Minibinder substitutions against a carboxymuconolactone decarboxylase-like protein

A tryptophan, one helical turn from a phenylalanine and surrounded by polar and charged side chains, marks this site on the target, a bacterial carboxymuconolactone decarboxylase-like domain-containing protein. The binder is a 63-residue miniprotein with two helices. All structures and outcomes here are computed predictions, untested by experiment.

Target sequence: MARIPLPTRETYPDTERWDKQAARGPILNIQRAFMSNPEIRLDAFGAWKGSGLSTRARELVILRCAFVQESGYEWHQHVRIARDAGISDADIDAVRTWPTATAFSGDERALLAYVDEMAQKRRPSDEAFEAMSNGRTPAEVLGVTYLVSLYFALARVMSALDLETETAFVGWEIGKK

Starting binder: MKRKRTKEDEEEDEELDKEIEELFEEAKEFFRKTNPGFSDEQIEKLAKHQVEVMQPFMGVYRN

Predicted structure:
């Protein structure tokens, strides 16, 4: 049960607008939470574009963010996106144990290590930062750093508020051990 | 608490619909450029995910 009340069709101030949104697809619990506070603006697509990452690399980074932050919601959502991007279930599962996996390129490993250091340290080591930065412009380095930070923040919001994963999401079952 | 719907609310709904369509087309273009081997079907699915994730942040409850 979420720690704050989430809007419903009945409590949302504008029923007609609610119905227009519901017609586009299910209104997810994270979406309900943010609908209650419109001063908060999120531009996830801008963060995606600004990272300069391929679709595969971006989804691996986000999946790792979800894993290290223990966000089932973020994980489940991005398993579905990763599958639609052609990432195999084996590669998705391998994100959980990436240091021992053989599926990832050198750059992909640098990105995953960077996520881990961003989670574990106040400042990533010079080694991890330089490995992530290799082959990237300064703008892309900022973009990757911002993307990781954004998905950490989202994971923390969802965990702090006990937002529940919808039953249609099934990502955790991949690679449970 | 229900709010009385106004003409401004209807205009905002129409603007939101337009913004969602523009995001969908922009997302398709982005995924085509960054994934040159993907089929149109894959591109559409990825763009739909982006629209579905972003729609609550695109103007609902502006002001």
């Amino acid at each position: 049960m979420a720690r704050i009340p989430l809007p419903t069709r009945e409590t949302y101030p504008d029923t007609e607008r609610w119905d227009k949104q519901a017609a586009r697809g299910p209104i997810l619990n994270i979406q309900r939470a943010f609908m209650s506070n419109p001063e908060i603006r999120l531009d996830a697509f801008g963060a995606w574009k600004g990272s300069g990452l391929s679709t595969r690399a971006r989804e691996l980074v986000i999946l790792r963010c979800a894993f290290v932050q223990e966000s089932g919601y973020e994980w489940h959502q991005h398993v579905r996106i990763a599958r639609d991007a052609g990432i195999s279930d084996a590669d998705i599962d391998a994100v959980r144990t990436w240091p021992t996996a053989t599926a990832f390129s050198g750059d992909e490993r640098a990105l995953l290590a960077y996520v881990d250091e961003m989670a574990q340290k106040r400042r990533p080591s010079d080694e991890a930062f330089e490995a992530m930065s290799n082959g990237r412009t300064p703008a892309e380095v900022l973009g990757v750093t911002y993307l990781v930070s954004l998905y950490f923040a989202l994971a923390r919001v969802m965990s702090a508020l006990d937002l529940e994963t919808e039953t249609a999401f099934v990502g955790w079952e991949i690679g449970k051990k | 608490m229900k709010r009385k719907r106004t003409k401004e609310d209807e205009e905002e709904d129409e603007e939101l619909d337009k913004e969602i369509e523009e995001l969908f087309e922009e997302a398709k273009e982005f995924f085509r450029k960054t994934n040159p081997g993907f089929s149109d079907e894959q591109i559409e699915k990825l763009a739909k995910h982006q629209v579905e994730v972003m729609q609550p942040f695109m103007g609902v409850y502006r002001n």

Each mutant is made from the baseline, the best design so far, and its substitutions are kept only if it improves on that baseline. Substitutions always refer to the binder.

The first mutant is E52Q/Q55E/V60P. In helix 2, Glu52 hydrogen-bonds through its backbone to target Gln31 and Gln55 hydrogen-bonds to target Arg24, while Val60 in the tail grazes target Pro38. With these substitutions, the binder is predicted to far outbind the starting design, and it becomes the baseline. Gln52 adds a hydrogen bond to the target's Pro26 backbone and rests against its Leu28. Glu55 forms a salt bridge with target Arg24 and meets Gln21, and Pro60 makes no lasting contact. The new polar pairings plausibly help, though none is tested alone.

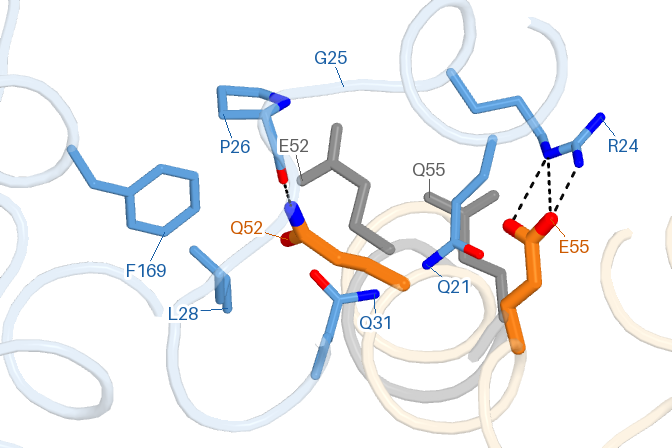
E52Q and Q55E near target Gln21, Arg24, Pro26, Leu28 and Gln31, with old side chains gray, new ones orange and target residues blue. Dashes in these pictures mark polar contacts in a single prediction; the discussion ignores those that don't recur across predictions.

L46I/E55D/Y61F changes Leu46, which lies against target Asp84 and Ala85, along with the salt-bridging Glu55 and Tyr61, which rests on target Arg41. Predicted binding is far worse than the baseline's. The binder shifts, Ile46 only skims target Asp84, and Phe61 moves to target Arg17, Gln21 and Met35. Asp55 keeps the salt bridge, so the cause may lie elsewhere.

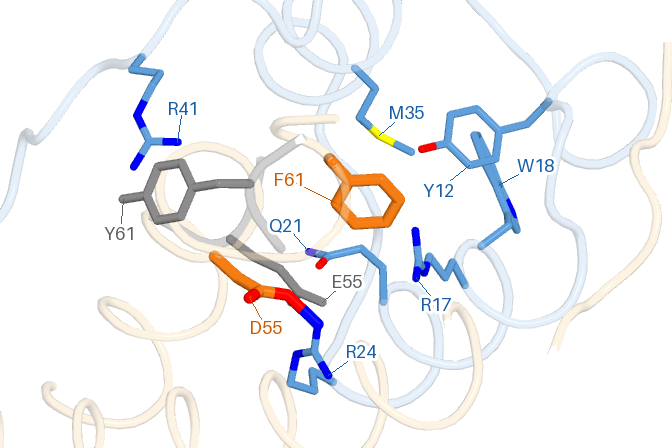
E55D and Y61F with target Arg17, Gln21, Arg24, Met35 and Arg41.

In K2P/F38M/E55G, Lys2 starts out hydrogen-bonded to target Thr15 and the backbone of Arg9, Glu10 and Tyr12. Phe38 sits on target Ala85, and Glu55 pairs with target Arg24. The combination hurts modelled binding. All three new residues make only faint contact. Proline cannot donate lysine's hydrogen bonds and glycine cannot form a salt bridge, so either loss could contribute.

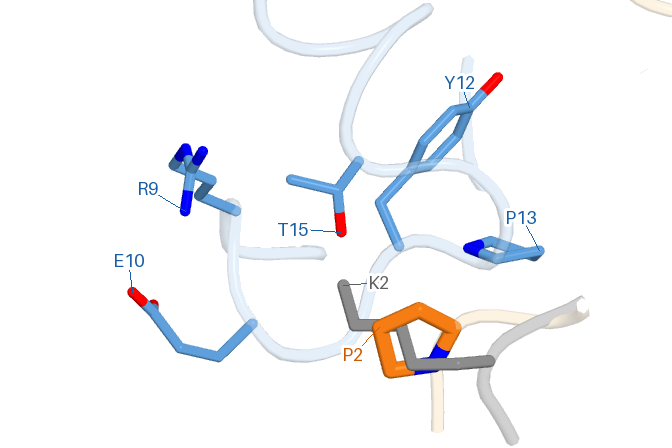
K2P beside target Arg9, Glu10, Tyr12, Pro13 and Thr15.

E26P/F38L/M58A replaces Glu26, which touches target Phe45 and pairs with Lys49, together with Phe38 on target Ala85 and Met58 at the edge of target Arg41. The complex is predicted to be far looser than the baseline's. The binder cannot be placed reliably, leaving no contacts to interpret. A proline inside helix 1 is a reasonable suspect, since it interrupts backbone hydrogen bonding.

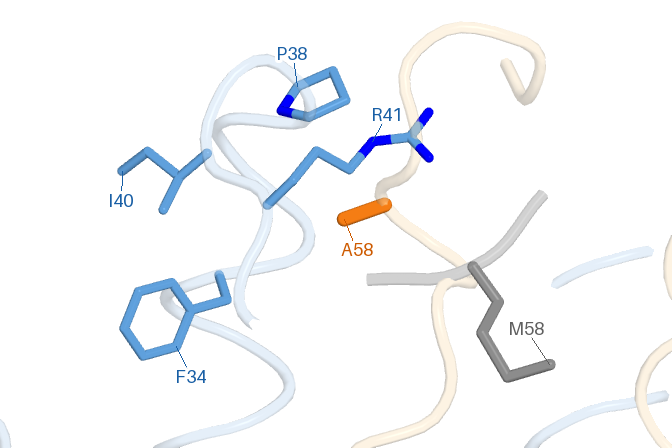
M58A, overlaid on the baseline pose, near target Phe34, Pro38, Ile40 and Arg41.

D13H/P56N alters Asp13, which lies against target Lys20 and near Glu16, and Pro56, which lies against target Gln31. This binder is expected to underperform the baseline by a wide margin. Its placement is again uncertain. Losing an acid beside a lysine could matter, as could losing proline's rigidity just after helix 2.

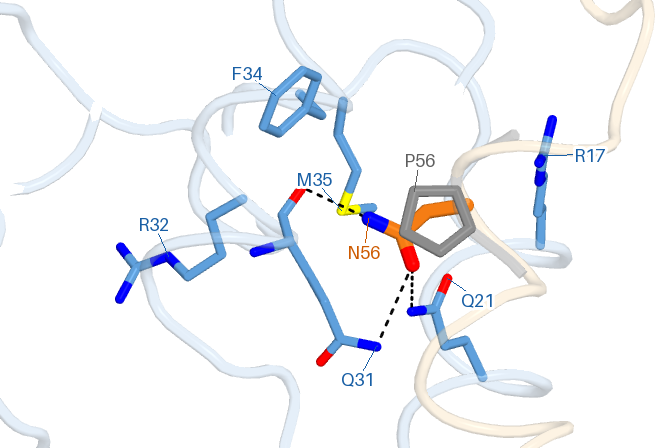
P56N among target Gln21, Gln31, Phe34 and Met35.

In F30L/F38W/Q42R, the original Phe30 covers target Phe45 and Lys49, Phe38 meets target Ala85, and Gln42 hydrogen-bonds to the target's Asp84 backbone. Computed binding falls far below the baseline's. Trp38 still reaches target Ala85 and adds Asp84, but Arg42 makes only glancing contacts and Leu30 merely brushes target Arg58. Leucine may be too small to replace the aromatic ring.

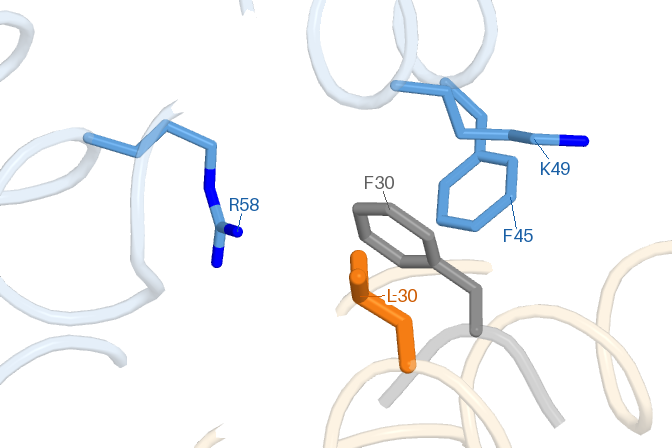
F30L with target Phe45, Lys49 and Arg58.

L46I on its own changes the leucine against target Asp84 and Ala85. It greatly hurts predicted binding. Ile46 keeps both neighbors, so its contacts do not explain the drop, although binder Gln42 loses its hydrogen bond to target Asp84. Branching close to the backbone may fit poorly in this part of helix 2. This substitution could also account for the L46I/E55D/Y61F result.

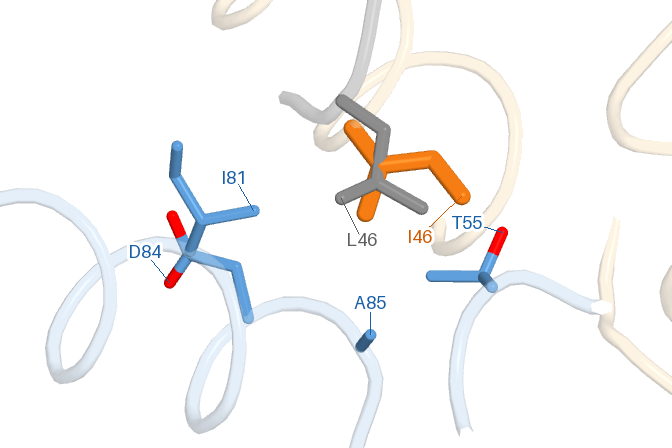
L46I with target Thr55, Ile81, Asp84 and Ala85.

F31L/M58E replaces Phe31, which sits against target Trp48, and the lightly engaged Met58. The modelled complex is much looser than the baseline's. The pose shifts and Leu31 leaves the tryptophan. Glu58 makes a backbone hydrogen bond to target Leu42 but puts its charge beside target Asp43. Lost aromatic packing and repulsion between acids are both plausible causes.

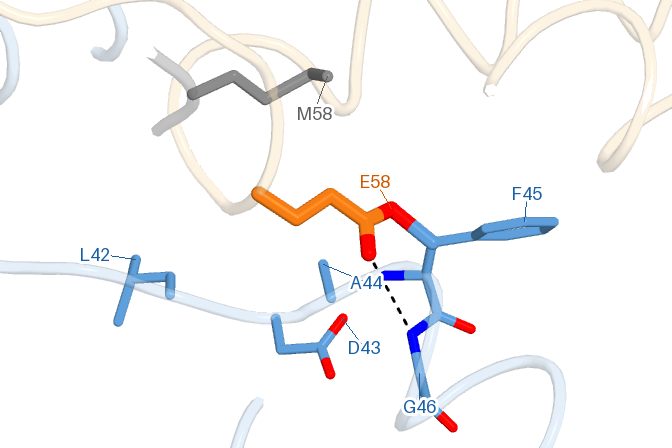
M58E near target Leu42, Asp43, Ala44 and Phe45, with the old binder overlaid on the new pose.

L23N/T34A/H49R involves Leu23 on target Phe45, Thr34 just within reach of target Thr55, and His49, which touches target Ile81 and hydrogen-bonds to Asp84. The binder is predicted to fall well short of the baseline. In a shifted pose, Arg49 forms a salt bridge with target Asp84 but also approaches the positive Arg80. Ala34 loses contact, and Asn23 sets a polar group against the target's phenylalanine. These mismatches may outweigh the salt bridge.

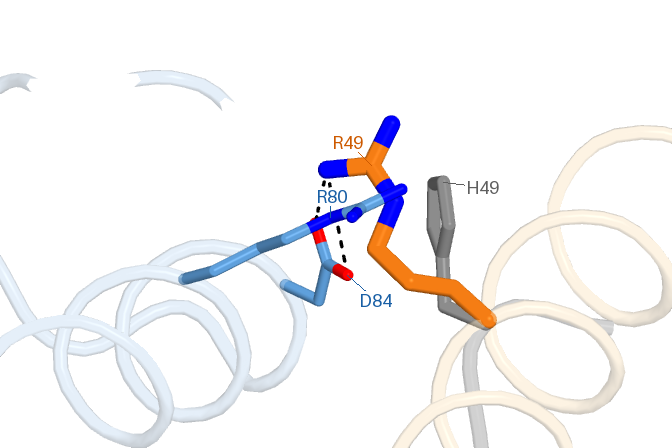
H49R with target Arg80 and Asp84, with the old binder overlaid on the new pose.

N35L/E55S changes Asn35, hydrogen-bonded to target Thr55, and Glu55, paired with target Arg24. Expected binding is worse than the baseline's. Leu35 still touches the threonine and Ser55 hydrogen-bonds to target Gln21, but the original hydrogen bond and salt bridge are gone, which probably explains the decline.

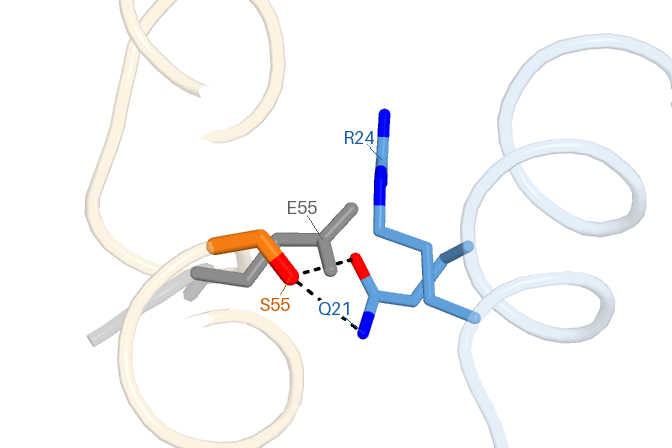
E55S with target Gln21 and Arg24.

Q52R changes the glutamine that meets target Pro26, Leu28 and Gln31. It hurts computed binding. Arg52 keeps the hydrogen bonds but loses contact with target Leu28, suggesting that glutamine's shorter, neutral side chain fits this spot better.

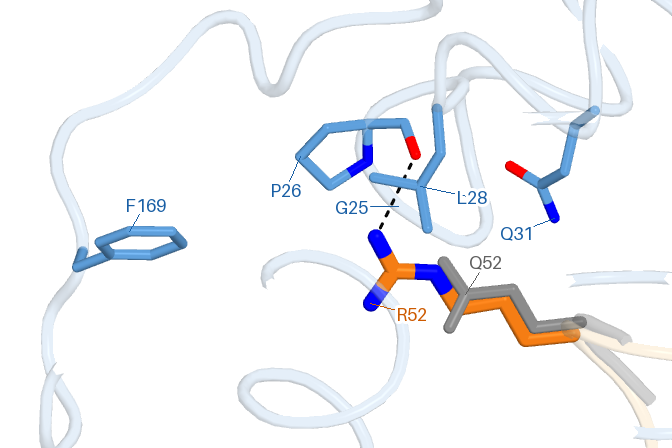
Q52R with target Gly25, Pro26, Leu28 and Gln31.

P60E replaces a proline with no persistent target contact. The complex is predicted to be about as tight as the baseline's, and Pro60 stays. Glu60 only grazes target Arg17 and Arg41, apparently too loosely to benefit from their opposite charge.

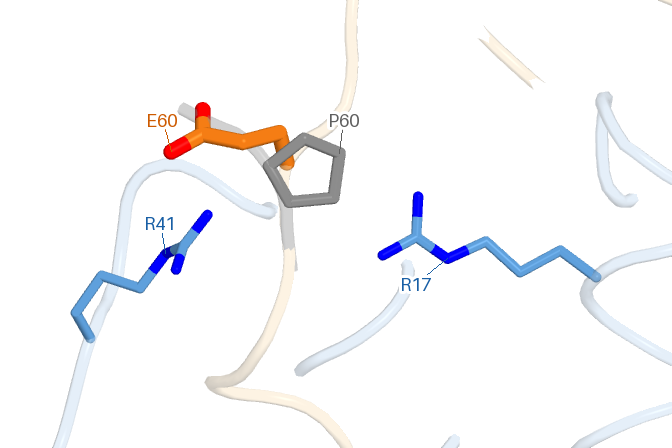
P60E with target Arg17 and Arg41.

L23V/Y61K changes Leu23 on target Phe45 and Tyr61 on target Arg41. In the model, this binder greatly underperforms the baseline. Both contacts become faint. Valine probably lacks the reach of leucine, and lysine offers an arginine a like charge in place of a ring to lie against.

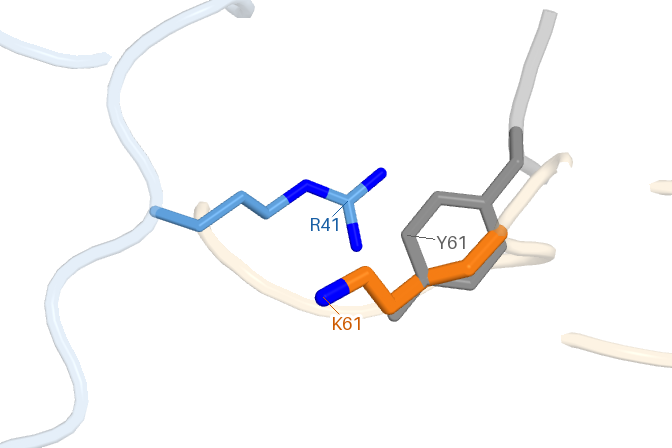
Y61K beside target Arg41.

T34Q replaces the threonine that just reaches target Thr55 from helix 1. Predicted binding is better than the baseline's, and this mutant becomes the new baseline. Gln34 rests on target Ser54 and hydrogen-bonds to Thr55, Arg58 and the Leu53 backbone. Its longer side chain seems to span the gap, with an amide that can both donate and accept hydrogen bonds.

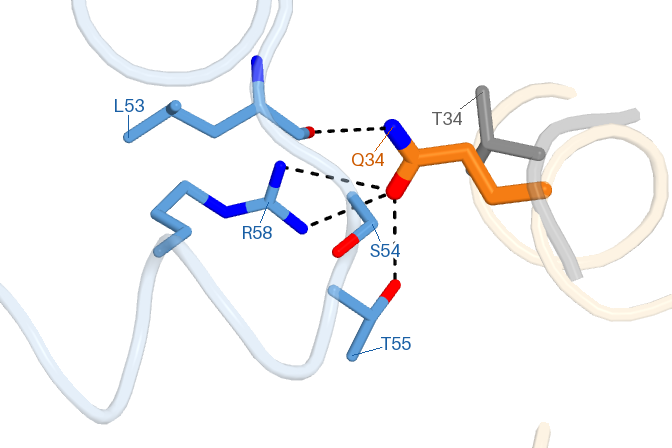
T34Q with target Leu53, Ser54, Thr55 and Arg58.

M54Q changes a methionine lying across target Asp43, Ala44 and Phe45. It hurts predicted binding. Gln54 hydrogen-bonds to the target backbone at Leu42, Ala44 and Phe45, but no longer packs against the last two. Here nonpolar contact seems worth more than added hydrogen bonds, perhaps because burying an amide means stripping away its water.

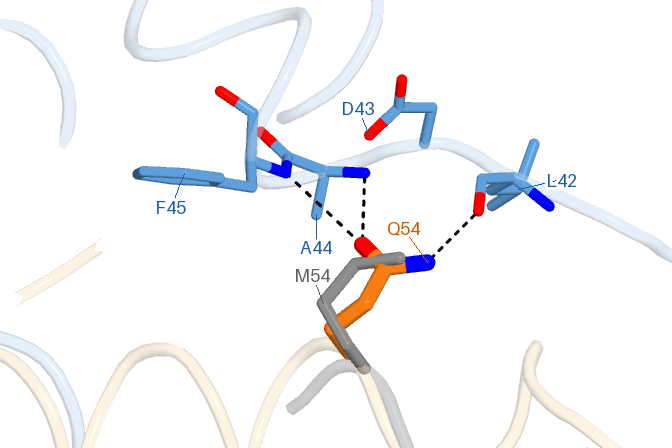
M54Q with target Leu42, Asp43, Ala44 and Phe45.

Q34K/Q52L/G59Y replaces Gln34 at target Thr55 and Arg58, Gln52 at target Pro26 and Leu28, and Gly59, whose backbone hydrogen-bonds to target Arg41. The computed complex is far looser than the baseline's. Lys34 bonds only to the target's Gly52 backbone, Leu52 trades target Pro26 and Leu28 for Gly25, and Tyr59 turns to target Arg17. Each position gives up hydrogen bonding, so the cost may be shared.

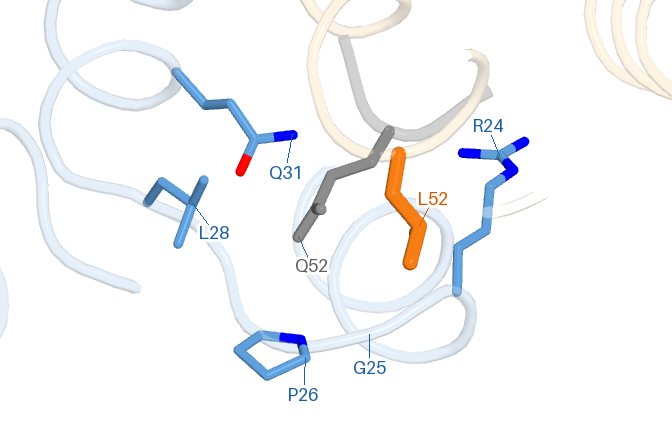
Q52L with target Gly25, Pro26, Leu28 and Gln31.

L46F returns to the leucine against target Asp84 and Ala85. The binder is predicted to roughly match the baseline, so Leu46 stays. Phe46 also reaches target Thr55 and Ile81, but binder His49 loses its hydrogen bond to target Asp84, possibly offsetting the gain. Given the isoleucine result, shape seems to matter more than size here.

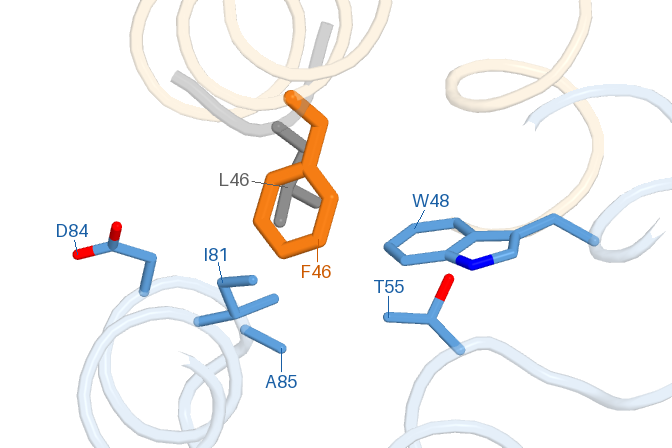
L46F with target Trp48, Thr55, Ile81, Asp84 and Ala85.

Q50I/V53I changes Gln50, which lies against target Phe45 and Trp48, and Val53, which skims target Ala44. Modelled binding is better than the baseline's, and both substitutions are kept. Ile50 retains both aromatic neighbors and Ile53 now meets target Trp48. More hydrocarbon against these rings is the likely benefit, though the two contributions cannot be separated.

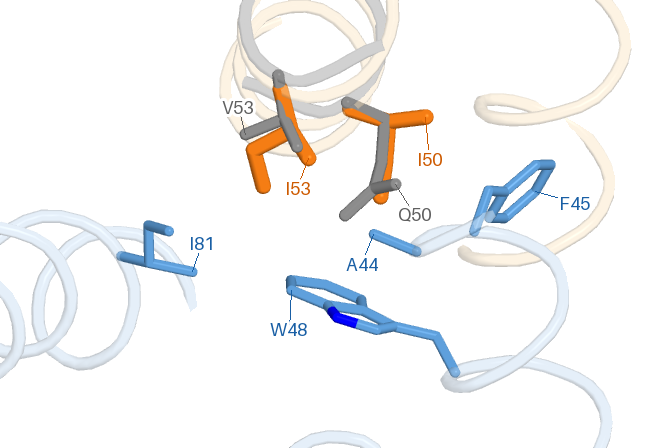
Q50I and V53I with target Ala44, Phe45, Trp48 and Ile81.

The best design overall carries T34Q/Q50I/E52Q/V53I/Q55E/V60P. It is predicted to bind far better than the starting design, with a confidently modelled interface.

Final binder: MKRKRTKEDEEEDEELDKEIEELFEEAKEFFRKQNPGFSDEQIEKLAKHIVQIMEPFMGPYRN

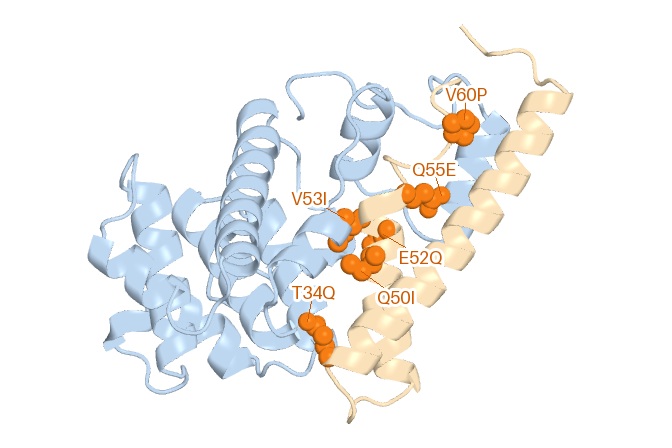
The final complex, with the target pale blue, the binder pale orange and side chains that differ from the start as orange spheres.

The predictions favor a nonpolar center over target Phe45 and Trp48, supplied by binder Leu23, Phe30, Phe31, Ile50, Ile53 and Met54. Around it they favor well-matched polar groups on the binder: Gln34 for target Thr55 and Arg58, Gln52 for the target's Pro26 backbone, Glu55 for target Arg24, and His49 for target Asp84. Binder Lys2 and Tyr61 appear to hold the ends, though these and several other preferences rest on combined substitutions. Binder position 46 accepts leucine or phenylalanine, and position 60 accepts proline or glutamate.

Single substitutions argue against isoleucine at binder position 46, arginine at 52 and glutamine at 54. More tentatively, the predictions disfavor shrinking the central side chains, putting proline inside helix 1, and placing like charges beside target Arg41, Asp43 or Arg80.